# Shaping a nanobody against a Spo0A homolog

The target was a stage 0 sporulation protein A homolog from Flavonifractor plautii. Its binding site combined strands and loops with neighbouring helices. All structures and binding effects described here were computed, not measured.

Target sequence: MKRSILVVDQSLDYCRWVTHALNGPMTEVLSALSTDEAIKFYTKYRFCLVIIDGVLAEQNKTRLLKILRETRVVPILALLPSVTSEKRTLFLRGGATAVLEKSCLVSELVAQTESLINLYLALNPEDGQFYTLAYGMDFIIDYMRHQLILDGEPIDMPRKEFEVLYDLARHPNQVLSAEQLYAHVWPDESCFNADASIKNHIMKIRKKLARYGKDCIRNVWGVGYSFSYPG

Starting nanobody: QVQLVEYGGGSVQAGGYLRLSCVASGSTFGIFIMGWYRQAPGKERELVASIEDNGETHYADSVKGRFTISRDNAKNTVYLQMNSLKPEDTAVYYCAAAQVLPKITYYWGQGTQVTVSS

Predicted complex (target, then binder):
Amino acid sequence: MKRSILVVDQSLDYCRWVTHALNGPMTEVLSALSTDEAIKFYTKYRFCLVIIDGVLAEQNKTRLLKILRETRVVPILALLPSVTSEKRTLFLRGGATAVLEKSCLVSELVAQTESLINLYLALNPEDGQFYTLAYGMDFIIDYMRHQLILDGEPIDMPRKEFEVLYDLARHPNQVLSAEQLYAHVWPDESCFNADASIKNHIMKIRKKLARYGKDCIRNVWGVGYSFSYPG
Amino acid sequence: QVQLVEYGGGSVQAGGYLRLSCVASGSTFGIFIMGWYRQAPGKERELVASIEDNGETHYADSVKGRFTISRDNAKNTVYLQMNSLKPEDTAVYYCAAAQVLPKITYYWGQGTQVTVSS
Repeated sequence: MKRSILVVDQSLDYCRWVTHALNGPMTEVLSALSTDEAIKFYTKYRFCLVIIDGVLAEQNKTRLLKILRETRVVPILALLPSVTSEKRTLFLRGGATAVLEKSCLVSELVAQTESLINLYLALNPEDGQFYTLAYGMDFIIDYMRHQLILDGEPIDMPRKEFEVLYDLARHPNQVLSAEQLYAHVWPDESCFNADASIKNHIMKIRKKLARYGKDCIRNVWGVGYSFSYPG
Repeated sequence: QVQLVEYGGGSVQAGGYLRLSCVASGSTFGIFIMGWYRQAPGKERELVASIEDNGETHYADSVKGRFTISRDNAKNTVYLQMNSLKPEDTAVYYCAAAQVLPKITYYWGQGTQVTVSS
């Protein structure tokens, strides 16, 4: 249930750079190293954004852009080694939604990406469901807005508690160890005392859920924790 | 803005049945989860049944096998068939709609009284 981005570039190293910049708990990046592979993935999977190497897209007079546009209405970000007014116009008329230089800062790439994805999801509410977990009408999580709703009421929750809850809820009936949960929520931190940290967060989450009669997190003795929606 | 109006409440003897309906009006935003909550005197409001936009239904344990939720999209109406009613089913029943996108928003009806006498 992640936002999926298709990156189309012949350079594996560049695809990895984009993936590192954009990948995360809520975002999955799939790389296509050719136009044929891009078309195959585009017809097989659903994406909320396509990022295309402008040099590759320029082949056959932007025919790839036209094919993608005619297949589905998904935002297309073209990346060019240099952006002139002439090239920008060519790509925009050819079906690109936006154009950016490949030499842009990571912060510019991220900002442009989020802007396009947010617009797409606002206009396509059904596709936005991938970022919202609804268990009946009484337990709803909107990860993009960091919002838990219980019985129609928004629940105030510290960010790390919310992230632990979401990680469990997105893997229903699957046991996650304290080490797995810690690594997912604190990816750049050493796991010195994951058991104690996760146990404390789970305790606080349970206390908040119990106010609404929600008993959704089970201990699996000696293994970890599991989310189960009783309904 | 969505408005919800409940119909079909009333008084019935234990073992009887009632059918509630809820008509939705106003602007619609595509995806709604529809459901029924109830609140008995001195108790907190509790979910009775819900029907998701993907067709999935959910029931409280206390009503499983006795109550059935359904919807008629052509009439913008959700129904709650309540069979084998018990005195503990006595409550105000509220229709609810949850719009999941673009933002999670709930709409509530004003409620209809259901009374089950022994």

Numbering runs sequentially along each chain, without an antibody scheme. Initially, binder I33, Y37, L47, S50, A96 and Y106 surrounded target M137, while CDR3 also reached target P125, Q129 and R145. Each step modified the incumbent, the best design so far.

## 1. V100Y + L101R

V100Y + L101R, in CDR3, appeared to improve predicted binding and became the incumbent. Tyrosine kept valine's contact with target T132 and added Q129, while arginine gave up leucine's contacts with target P125, E126 and Q129. The pose shifted, and neither replacement could be credited separately.

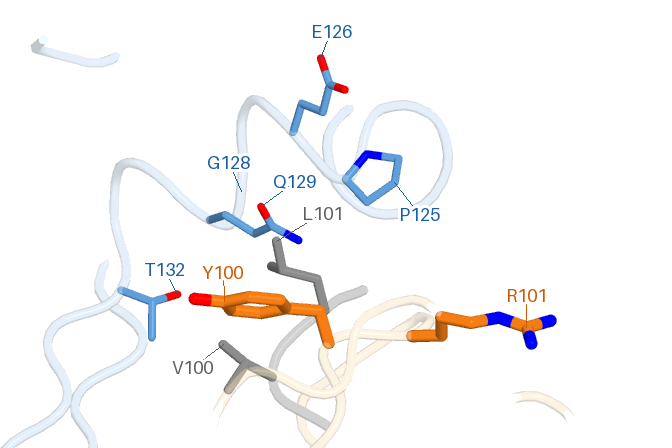
V100Y + L101R near target P125, Q129 and T132, with old side chains gray, new ones orange and target residues blue. Throughout, dashed lines are the polar contacts of just the one model drawn; some don't hold up in repeat predictions, and the text doesn't count them.

## 2. G35Q

Against the incumbent, G35Q sharply lowered predicted affinity. This CDR1 glycine had only grazed target M137, and the variant could not be placed reliably. There was probably too little room for glutamine.

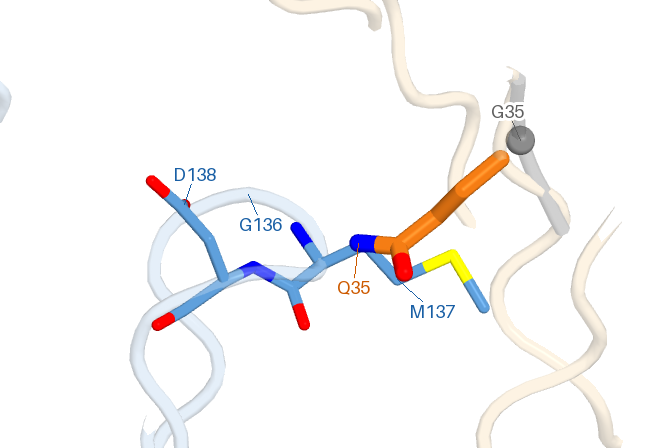
G35Q overlaid on the earlier pose, near target G136, M137 and D138.

## 3. Y100N

The Y100N variant was predicted to bind about as well as the incumbent. Asparagine traded packing against target Q129 and T132 for a hydrogen bond to R145, perhaps an even exchange. Tyrosine stayed.

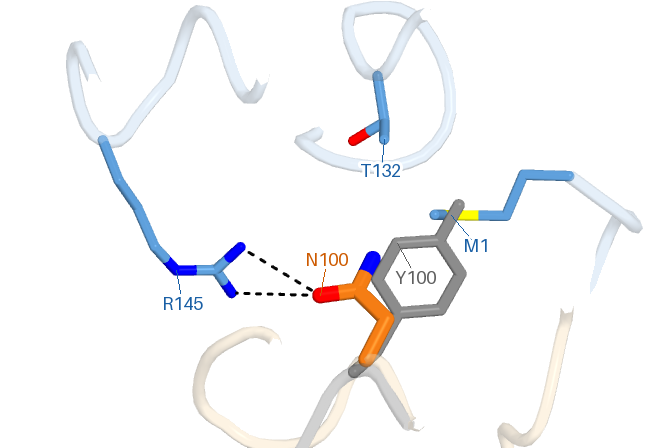
Y100N in the new pose, with target T132 and R145.

## 4. F32Y + I33F + S50Y

With F32Y + I33F + S50Y, the modelled interaction was greatly weakened. In CDR1, F32 had touched target I140, and I33 target G136 and M137; CDR2's S50 had hydrogen-bonded to the M137 backbone. No dependable pose emerged, possibly because the larger aromatics crowded this patch.

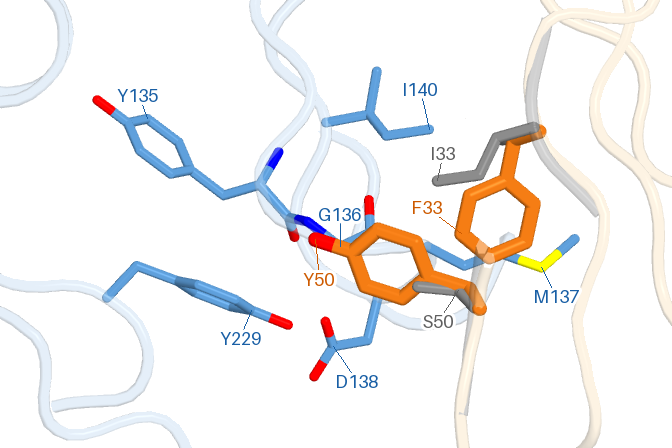
S50Y and I33F overlaid on the earlier pose, near target G136, M137 and I140.

## 5. Y100L

Y100L appeared to improve computed binding and was carried forward. Leucine retained contact with target T132 but not Q129, and the pose shifted. These contacts alone did not explain the gain.

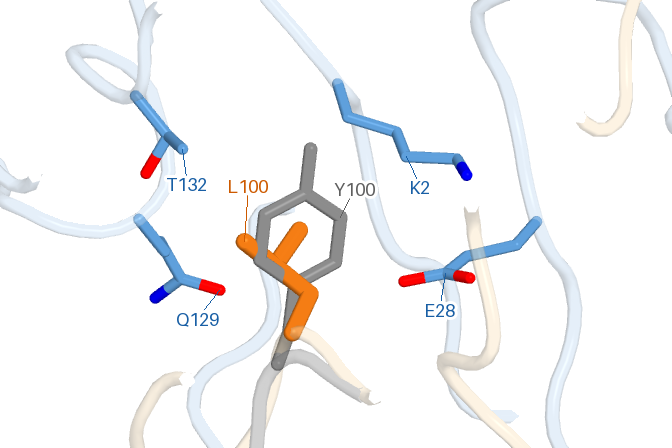
Y100L in the new pose, with target Q129 and T132.

## 6. I31V + G35K + S50I

I31V + G35K + S50I dropped predicted affinity far below the incumbent's and left the pose uncertain. CDR1's I31 had lacked a stable partner. Likelier causes were the long, charged lysine beside target M137 and the loss of the serine that had hydrogen-bonded to its backbone.

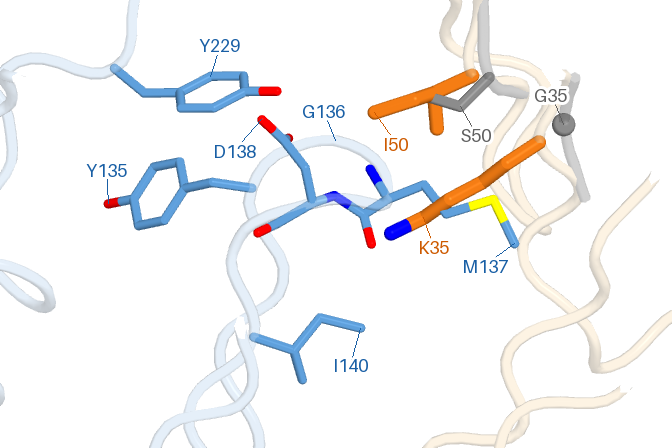
S50I and G35K overlaid on the earlier pose, near target G136, M137 and D138.

## 7. F29L + L100I

The F29L + L100I variant was a worse predicted binder than the incumbent. CDR1 position 29 made no lasting contact either way, while position 100 moved from target T132 to G128, and binder H58 left target Y229. Isoleucine branches closer to the backbone than leucine, which may have reseated CDR3.

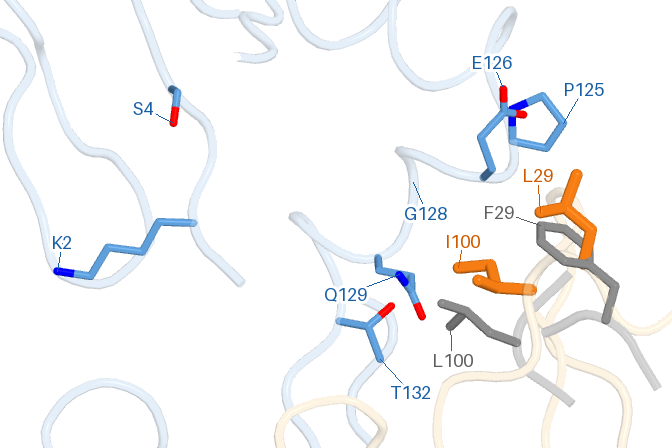
F29L + L100I with target P125, G128 and T132.

## 8. F29W + K103T

In the F29W + K103T variant, the computed interaction was weakened. Tryptophan newly reached target A122, L123 and P125, but the shorter threonine in CDR3 nearly lost lysine's contact with target R145. The pose shifted, and the added contacts apparently did not offset the losses.

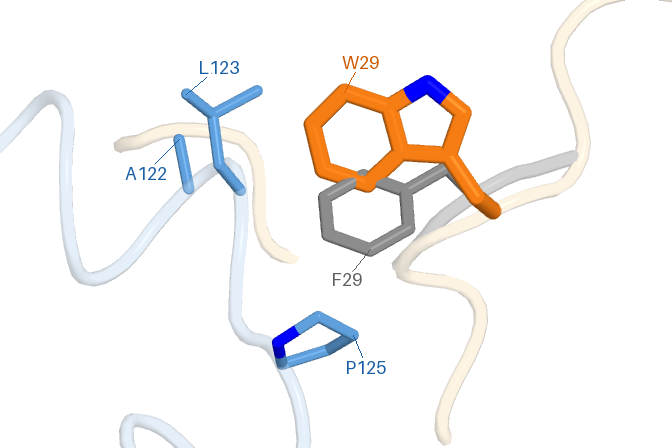
F29W in the new pose, with target A122, L123 and P125.

## 9. F29I + I31F + Y106D

F29I + I31F + Y106D appeared to impair predicted binding severely, with no credible placement. Binder F29 and I31 had made no consistent contacts, whereas CDR3's Y106 had lain against target M137, I140, I149 and G152 and hydrogen-bonded to the M137 backbone. A short, charged aspartate probably suited that hydrophobic surface poorly.

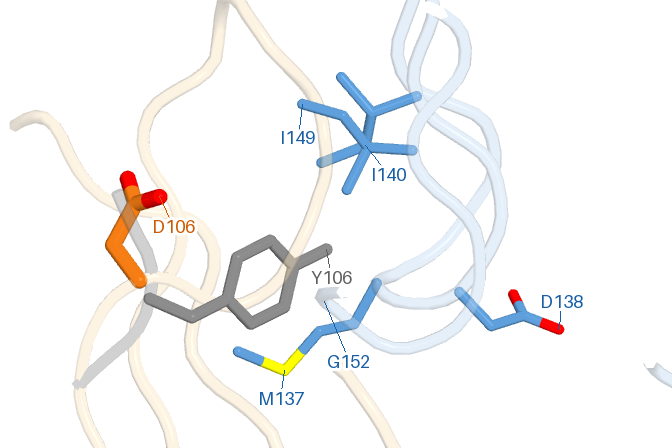
Y106D overlaid on the earlier pose, near target M137, I140, I149 and G152.

## 10. E52A + H58Y + I104L

Relative to the incumbent, E52A + H58Y + I104L lowered expected affinity. In CDR2, alanine lost a marginal contact with target A134, and tyrosine stayed against target G136 and Y229 without histidine's hydrogen bond to the latter. CDR3's L104 kept target I149 but lost D142, and framework Y37 released target D151. Any of these losses could have contributed.

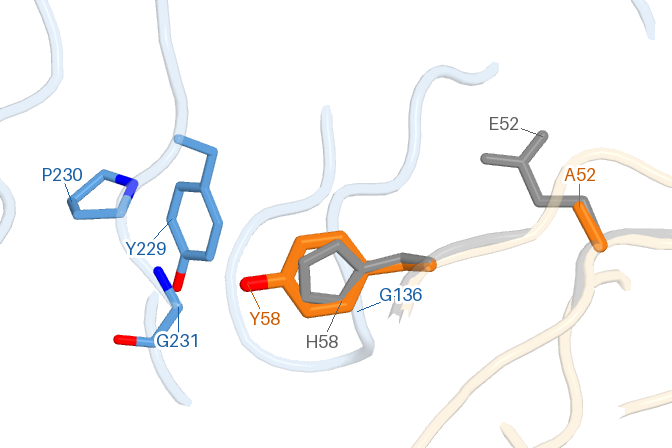
H58Y and E52A in the new pose, with target G136 and Y229.

## 11. I33M + G35E + K103Q

The I33M + G35E + K103Q variant was predicted to bind far worse than the incumbent, and its position was unresolved. Binder I33 and G35 had bordered target M137, while K103 had met target R145. Glutamate plausibly repeated the crowding inferred for G35Q.

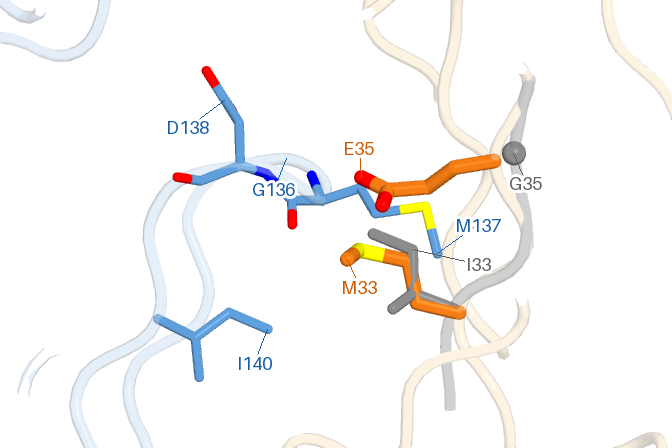
I33M and G35E overlaid on the earlier pose, near target G136 and M137.

## 12. I33L + L100Y + P102F

With I33L + L100Y + P102F, the modelled interaction was strengthened, giving a new incumbent. L33 added target A134 to G136 and M137. In a shifted pose, Y100 left target T132 for P125, G128 and Q129, and hydrogen-bonded to D142 and R145. F102 kept proline's backbone hydrogen bond to target R145 and added nonpolar contacts with L119 and A122.

Tyrosine had lost to leucine in step 5, so its value may have depended on its neighbours.

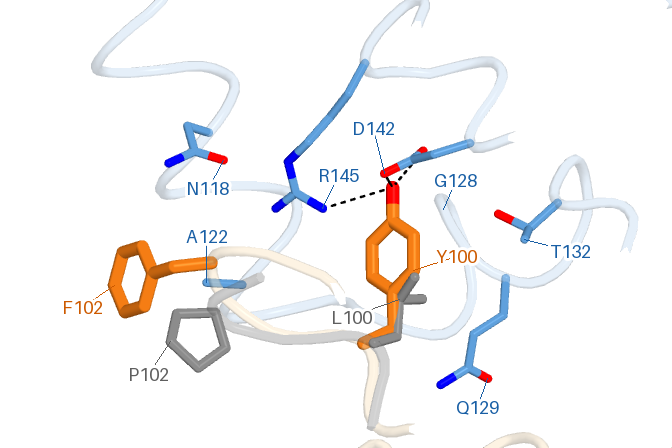
L100Y and P102F in the new pose, with target A122, Q129, D142 and R145.

## 13. S50A

S50A appeared to impair predicted binding greatly. Both residues merely brushed target G136, and the loss of binder I104's contact with target D142 hardly explained so large a drop. The serine hydroxyl may have supported the nanobody's local structure.

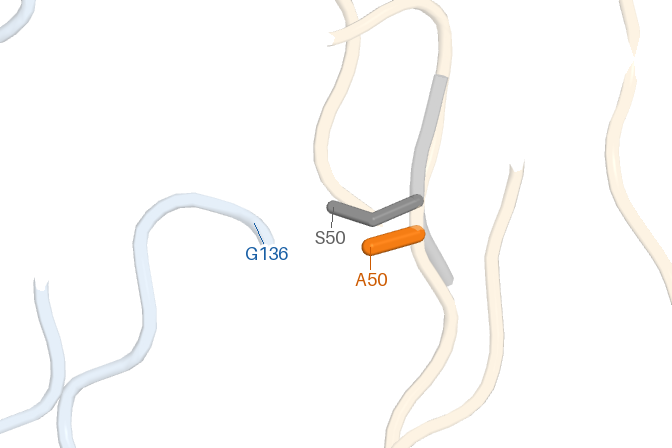
S50A beside target G136.

## 14. F29L + L33V

With the incumbent as baseline, F29L + L33V lowered computed affinity. Position 29 still touched target P125, but the shorter valine kept only target M137, losing A134 and G136. Binder G30 and F32 also lost contacts with target Q129, suggesting a less snug CDR1.

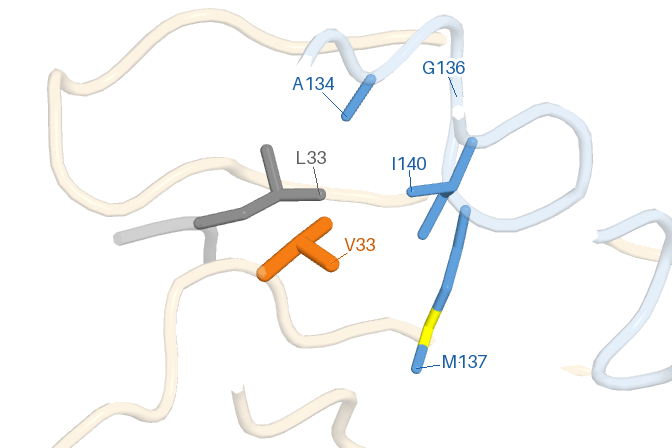
L33V with target A134, G136, M137 and I140.

## 15. S50L + D53T

The S50L + D53T variant was a much poorer predicted binder than the incumbent, with no trustworthy pose. These CDR2 residues had only skimmed target G136 and Q129, respectively. Given the S50A result, losing serine may have been enough, regardless of leucine's bulk.

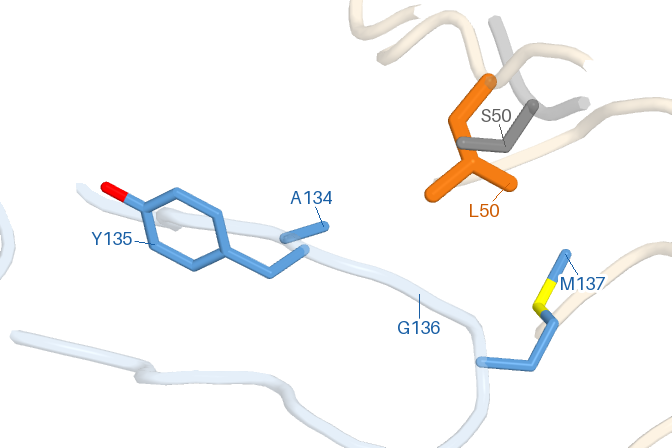
S50L with target A134, Y135, G136 and M137.

## 16. L33I

In the L33I variant, the predicted interaction was weakened. Like valine, isoleucine held target M137 but lost A134 and G136, and binder Y37 switched from target D138 to D151. This lone replacement between isomers suggested that leucine's shape mattered here.

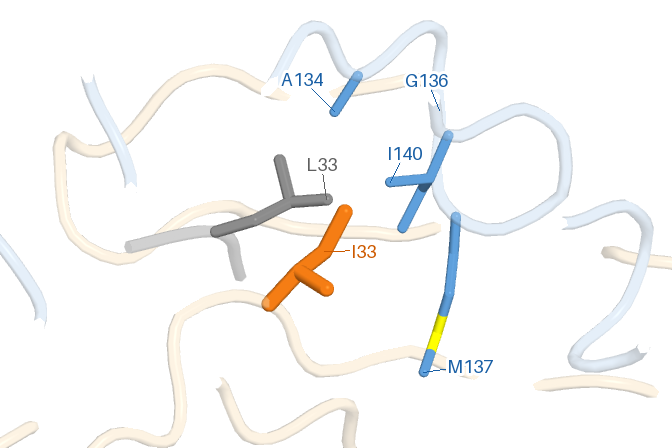
L33I with target A134, G136, M137 and I140.

## 17. A97R + F102I

A97R + F102I, in CDR3, appeared to damage modelled binding severely and left no convincing pose. A97 had lightly touched target M137, and F102 had engaged target L119, A122 and R145. Crowding by arginine or loss of the aromatic ring could have been responsible.

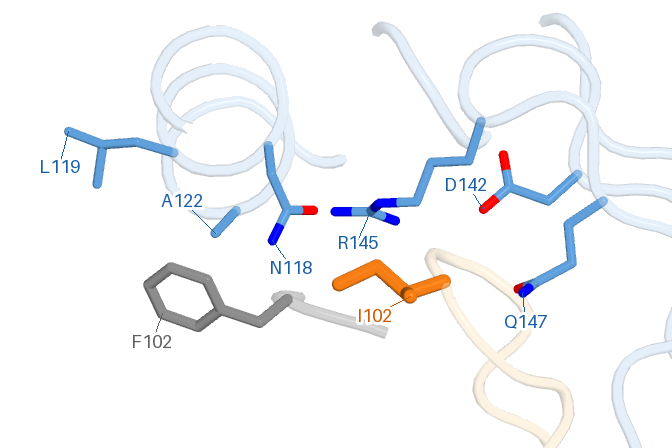
F102I overlaid on the earlier pose, near target L119, A122 and R145.

## What this target wants from a binder

The best design came from step 12 and carried I33L + V100Y + L101R + P102F. It was predicted to bind far better than the start, with moderate confidence in its interface.

Final sequence: QVQLVEYGGGSVQAGGYLRLSCVASGSTFGIFLMGWYRQAPGKERELVASIEDNGETHYADSVKGRFTISRDNAKNTVYLQMNSLKPEDTAVYYCAAAQYRFKITYYWGQGTQVTVSS

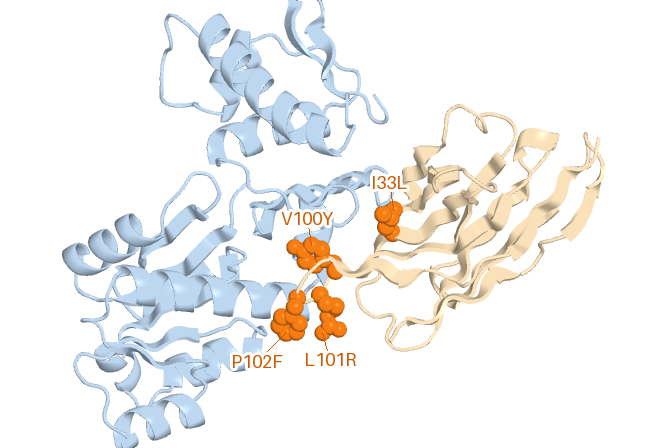
The final complex, with the target pale blue, the binder pale orange and side chains that differ from the start as orange spheres.

The predictions favored a close, largely hydrophobic fit around target M137, formed by binder L33, Y37, A96, A98 and Y106, with I104 covering nearby target I140 and I149. Single replacements supported leucine over isoleucine at 33, glycine at 35 and serine at 50, although the last two made little direct contact.

Along the target's helices, the predictions favored aromatic residues at binder positions 100 and 102 as part of a combination. Y100 offered hydrogen bonds to target D142 and R145, while F102 covered target L119 and A122.

The models disfavored long side chains at binder position 35 and every tested departure from S50. Charged residues at 97 or 106 also looked risky, though they were tried only alongside other replacements.